Side-chain edits in a minibinder directed at a DUF302 domain-containing protein

The site on this DUF302 domain-containing protein from Rhodocyclales posed a problem of mixed chemistry. An exposed phenylalanine and small nonpolar residues lay among glutamates on a helix, with valine-bearing strands alongside, so a binder had to cover greasy surface while accommodating negative charge. All structures and binding effects were predicted by computation, and none was measured.

Target sequence: MEHRIESSQAQAEICFQFEAFAQRLGFTVLAVHDLGESMLRRGRAFDEAGVVYSLVSWPVVDVLLEHDPALVSCLPWRFAVYTRAGVSWLSFQPLQVPADTPPRLQGLLATVEEKLLQLADGLR

Starting binder, 91 residues: GPRAESVLVAVNLLNNRLFGYVEFHLPGAKKPIYFYRRADVDDPDAPTRLVLRAGDNRVDIEVVGNVATIRFDDRVREVTIEGEQRVRIPR

In silico complex, binder last:
Amino acid sequence: MEHRIESSQAQAEICFQFEAFAQRLGFTVLAVHDLGESMLRRGRAFDEAGVVYSLVSWPVVDVLLEHDPALVSCLPWRFAVYTRAGVSWLSFQPLQVPADTPPRLQGLLATVEEKLLQLADGLR
Amino acid sequence: GPRAESVLVAVNLLNNRLFGYVEFHLPGAKKPIYFYRRADVDDPDAPTRLVLRAGDNRVDIEVVGNVATIRFDDRVREVTIEGEQRVRIPR
């Protein structure tokens, strides 16, 4: 379910490129959460980088919310760029929706998952 | 602290945000020190600034419109940001 992909690029370089790559694949970056920096500001020893991007695909979000506004609680997509033992990693999960979500909508979500795989592949 | 002999600086403007990335290349080191910053561009006619620091090493980036002025020590470079731009600046 969760995808974890090692990248050969420095985490800082991945972050520099991220929004441009995401935008080419049809994603909008809604927020960037630098949790590694937050750990340091909280006074915790933390030797790794950890950034989480909140992403949407607006055409897909339009369809989901037109179907059921309650699906807003499943949004947005999250994509992490972090280090572990000095190695850069990319991580994301497919959107978690109720099991009774219609097959047509699940098909659209599978397409978004494929685009997230392409985003990760371009940043490795 | 050890001082970089050169820097590689990358800049980009996208979605009213300024992105800055630097590699500080130190004498004798196999790997640079990497640093990244971003800032929102509230008014493109006013300066937007990024400061990228590692120890005693510093790069300043100032952008007005799509023109970046990059400073490393007494070296200054000016680039027009048309997509991602990269520049190497020796000490």

The starting design, which served as the first lead, laid its sheet across the helix around target F16. All edits refer to the binder.

In the first step, with F19S and R38F in place, the target was predicted to be engaged less well than by the current lead. On binder strand 2, serine still touched target F16 but gave up the ring's packing on target E19, while F38 on strand 3 met target V32 as arginine had. The salt bridge from binder R86 to target E13 also disappeared. Either edit could have been responsible.

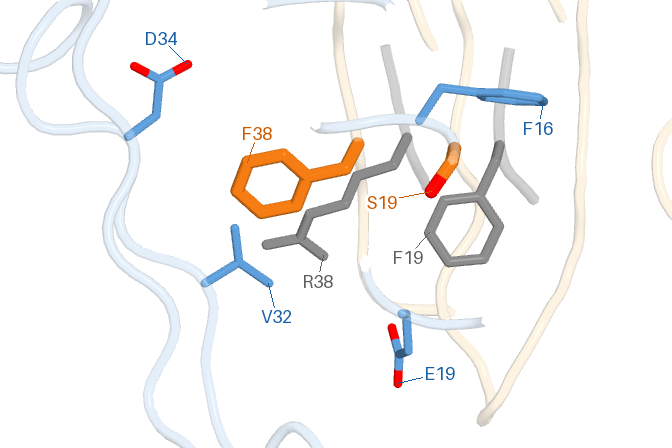
F19S and R38F near target F16, E19, V32 and D34, with old side chains gray, new ones orange and target residues blue. Throughout, dashed lines are the polar contacts of just the one model drawn; the description keeps to bonds found in a majority of the models.

The binder carrying F19Q, Y21F and F35L roughly matched the current lead in predicted binding and was not retained. Binder Q19 packed on target F16 and hydrogen-bonded to its backbone, and L35, like phenylalanine, only grazed target A12. On strand 2, F21 preserved the tyrosine's contacts with target A12, E13 and F16, suggesting that the hydroxyl was dispensable.

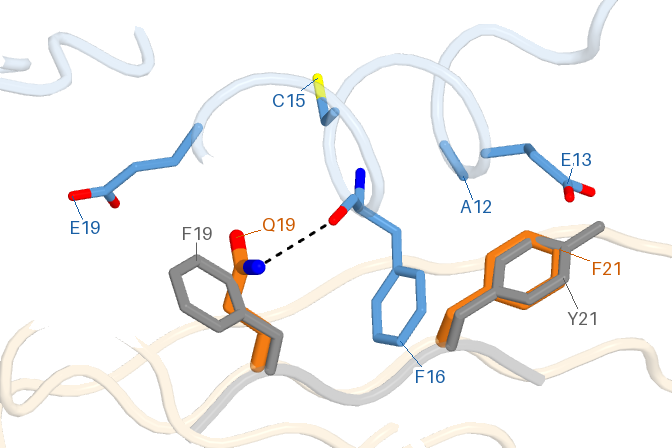
Y21F and F19Q beside target A12, E13, C15, F16 and E19.

Y34F, F35I and R38H, all on strand 3, gave what was likely a far poorer binder. The new side chains kept the respective contacts with target A10, A12 and V32. Binder R86 again lost its bridge to target E13, although a repulsive approach of binder E23 to that glutamate also vanished. The contacts did not explain so large a decline.

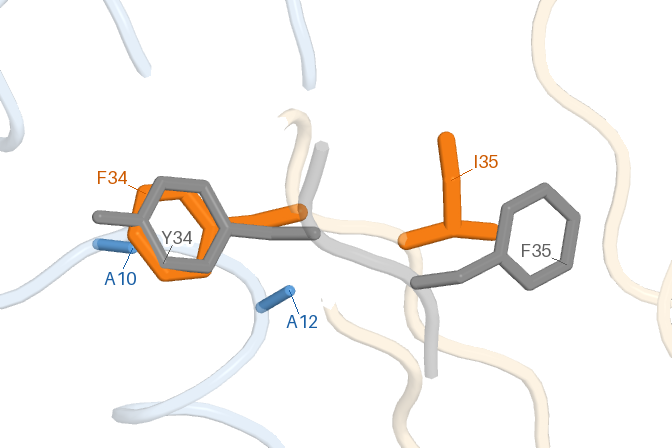
Y34F and F35I with target A10 and A12.

With A10F and Y21I introduced, predicted affinity fell sharply, and the binder could not be placed reliably. Binder A10, on strand 1, and Y21 had both rested against target F16. A bulky ring replacing the alanine may have crowded that residue, or the branched isoleucine may have covered it poorly.

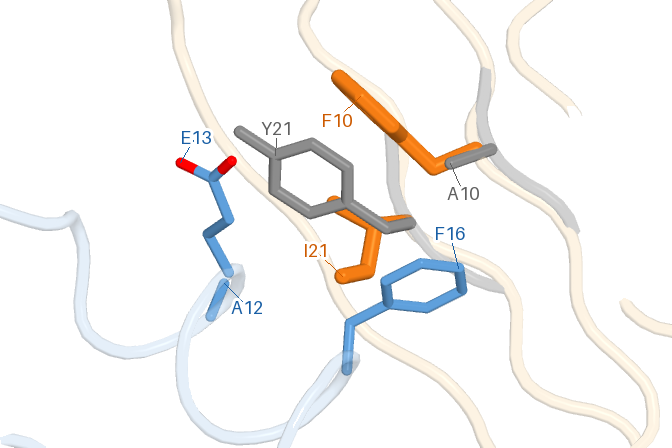
Y21I and A10F, laid onto the earlier design's pose, with target A12, E13 and F16.

The affinity of the L14I, Y34H variant was estimated to be far lower than that of the current lead. Binder I14, on strand 1, still packed on target E19 and A20, and H34 on target A10. However, binder N15 and R17 lost their hydrogen bond and salt bridge to target E19, which paired with binder R38 instead. Branching nearer the backbone at position 14 may have disturbed this polar network.

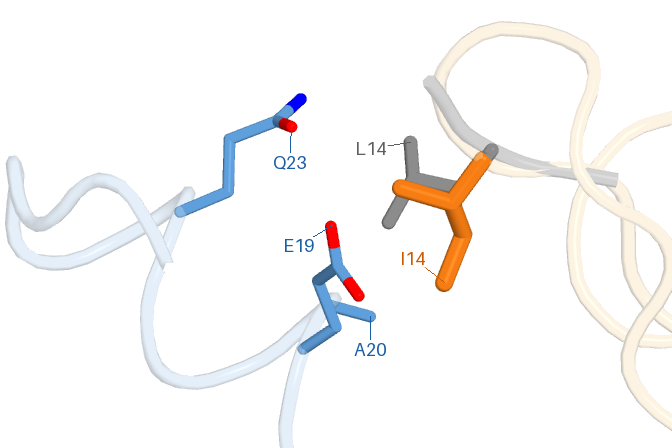
L14I with target E19, A20 and Q23.

The next step combined F19L, Y21H and E84N, and the computed comparison went heavily against it. No dependable pose emerged. All the replaced residues, including binder E84 in a loop, had packed on target F16, so the edits plausibly eroded its cover.

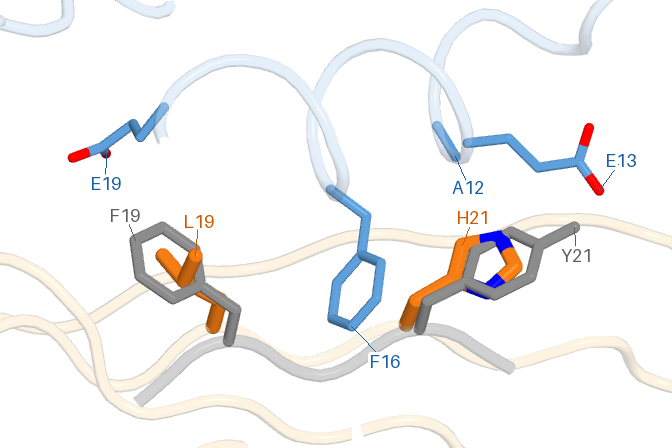
Y21H and F19L with target A12, E13, F16 and E19.

With V11Y, N12F and Y21H in place, modelled engagement was much worse, and the binding geometry was again uncertain. On strand 1, binder V11 had brushed target F16 and N12 had packed on it. Large rings may not have fitted there, though the more polar histidine at position 21 was an equally possible cause.

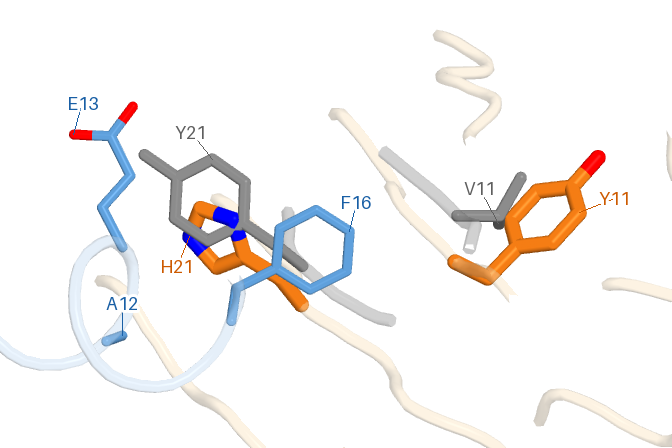
Y21H and V11Y with target A12, E13 and F16.

The binder carrying R17I, Y34M and R86E was predicted to underperform the current lead by a wide margin and had no well-defined pose. Binder R17 on strand 2 and R86 on strand 8 had formed salt bridges with target E19 and E13, respectively, while Y34 had packed on target A10. Removing one positive charge and reversing another probably suited this acidic helix badly.

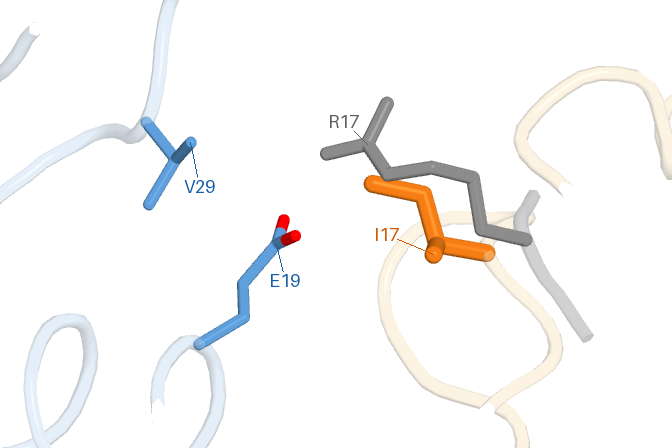
R17I, laid onto the earlier design's pose, with target E19 and V29.

A10G, F19S and R75D likely made a much poorer binder. The small G10 and S19 scarcely reached target F16, and position 75 made no persistent contact before or after. Binder R17 and R86 lost their salt bridges, and new contacts, including binder R38 with target E19, apparently did not compensate.

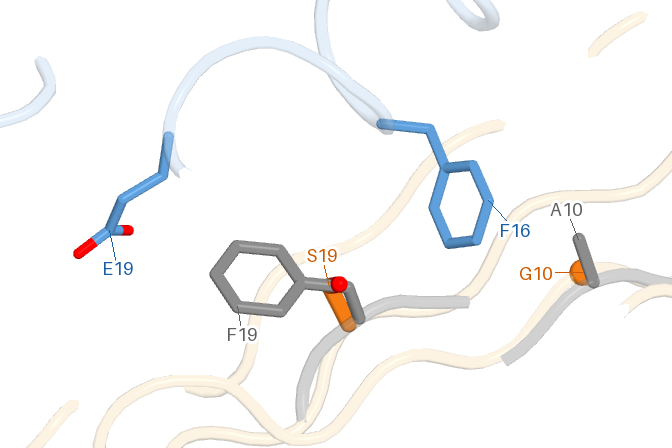
F19S and A10G with target F16 and E19.

With Y34P and T48V introduced, predicted affinity rose, and this variant became the current lead. Proline packed on target A10 as tyrosine had, and position 48, on strand 4, remained without steady target contact. The contacts did not account for the gain, which might have reflected an effect of either edit on the binder's sheet.

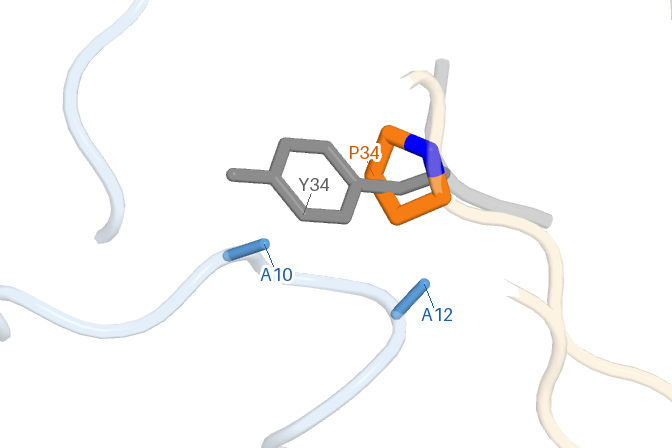
Y34P with target A10 and A12.

The affinity of the F19H, Y36W, L52N variant was estimated to be higher than that of the current lead, and these edits were also carried forward. Histidine kept the packing on target F16 and hydrogen-bonded to target E19. On strand 3, tryptophan retained the tyrosine's contacts with target A12, C15 and F16 and extended to V32 and V51, its larger ring apparently spanning the nonpolar surface from helix to strands. Position 52 had no lasting target contact. Binder N15 exchanged target Q23 for the backbone of target V29, binder R38 moved from target V32 to a salt bridge with D34, and binder R86 released target E13.

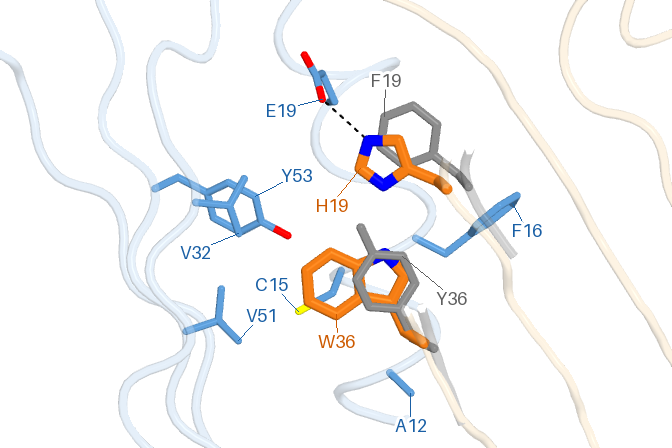
Y36W and F19H with target A12, C15, F16, E19, V32, V51 and Y53.

The following step paired L14V with Y21V and compared very unfavorably with the current lead in the calculations. Binder V14 still met target E19 and A20, but V21 retained only target F16, losing A12 and E13. Valine was presumably too short to replace the ring. Binder E84 also approached the like-charged target E13, while binder R86 regained its bridge there.

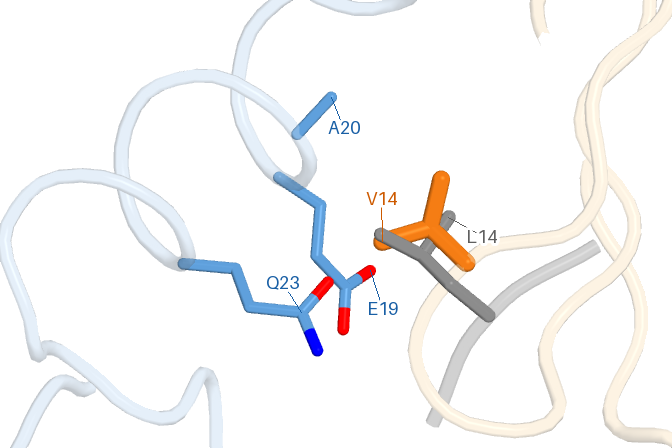
L14V with target E19, A20 and Q23.

With F35R and D40E in place, the target was predicted to be engaged better, and the variant became the current lead. Both edits lay on strand 3, where R35 only skimmed target A12, as phenylalanine had, and position 40 made no stable contact. Added positive charge near an acidic target may have helped, but no new contact explained the result.

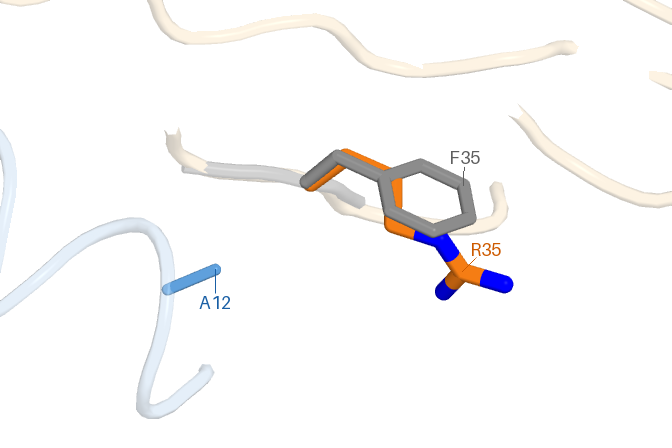
F35R with target A12.

The binder carrying H19S and W36Y fell far short of the current lead in predicted binding. Serine lacked the hydrogen bond to target E19, and tyrosine no longer reached target V32 or V51. Binder N15 returned from target V29 to Q23, binder R17 left target V32, and binder R38 lost a salt bridge with target E37. The smaller side chains appeared to loosen the hold on both helix and strands.

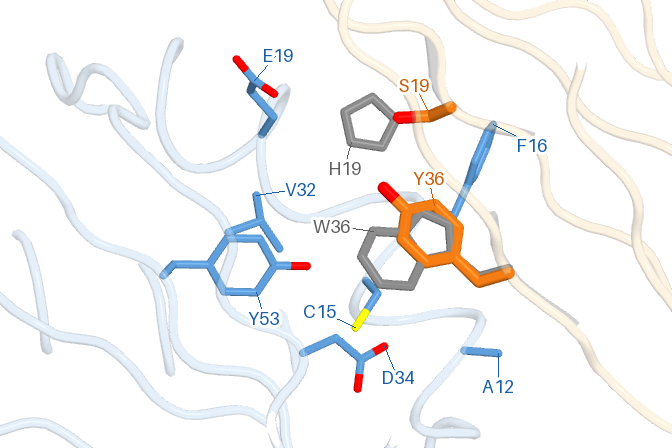
W36Y and H19S with target A12, C15, F16, E19, V32, D34 and Y53.

N12P and R37W produced what was likely a far weaker binder, with no trustworthy placement. Binder N12 had packed on target F16, and binder R37, on strand 3, had formed a salt bridge with target E37. Proline, lacking a backbone NH, may have disrupted strand 1, and tryptophan could not supply the lost charge.

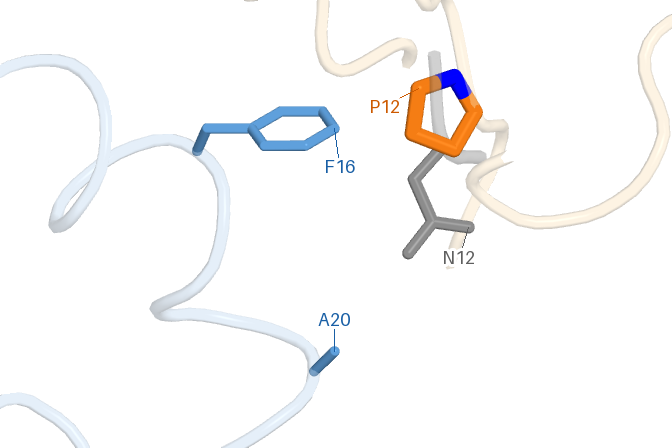
N12P with target F16 and A20.

With L14A and W36Y introduced, computed affinity dropped steeply. Alanine still touched target E19 and A20, though with less nonpolar surface to offer, and tyrosine again failed to reach target V32 and V51. Binder H19 lost its hydrogen bond to target E19, and binder R38 its bridge to target D34. The result was consistent with a preference for tryptophan, although W36Y was never tested alone.

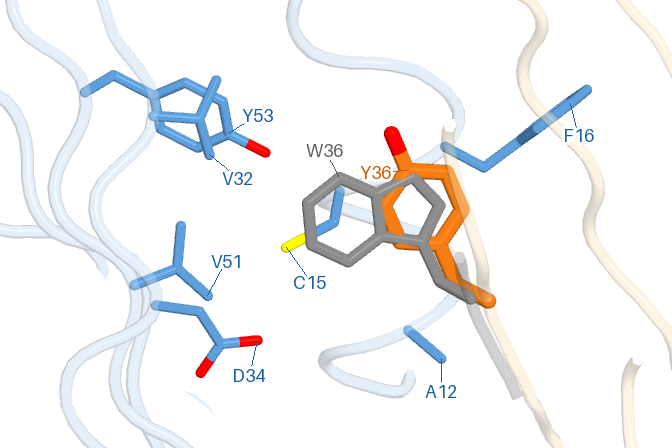
W36Y with target A12, C15, F16, V32, D34, V51 and Y53.

The best design overall carried F19H, Y34P, F35R, Y36W, D40E, T48V and L52N. It was predicted to bind far better than the starting design, with a confidently modelled interface.

Final binder: GPRAESVLVAVNLLNNRLHGYVEFHLPGAKKPIPRWRRAEVDDPDAPVRLVNRAGDNRVDIEVVGNVATIRFDDRVREVTIEGEQRVRIPR

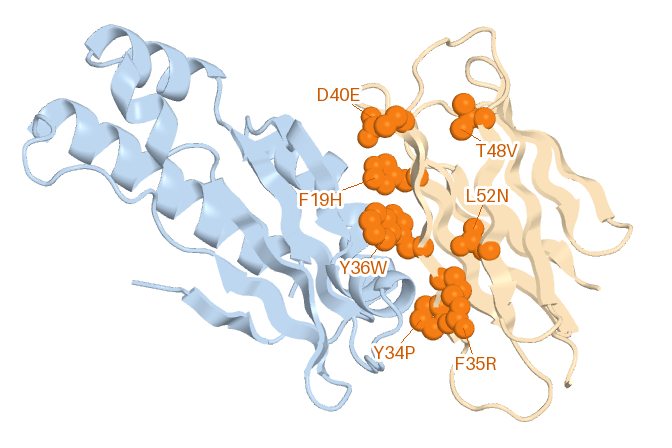
The final complex, with the target pale blue, the binder pale orange and side chains differing from the start as orange spheres.

Although edits always came in groups, the predictions favored a close enclosure of target F16 by binder A10, N12, H19, Y21, W36 and E84. Position 21 appeared to need a tyrosine or phenylalanine ring, and position 36 a large aromatic reaching target V32 and V51. Leucine was preferred at position 14, against target E19 and A20, and proline accompanied a gain at position 34, against target A10. Around this core, the models favored hydrogen-bond donors and positive charges, with binder N15, R17 and H19 at target E19, binder R37 at target E37, and binder R38 at target D34 and E37. They argued for avoiding bulky rings or proline at positions 10 to 12, serine at 19, histidine or branched aliphatic residues at 21, and removal of the arginines facing this acidic rim.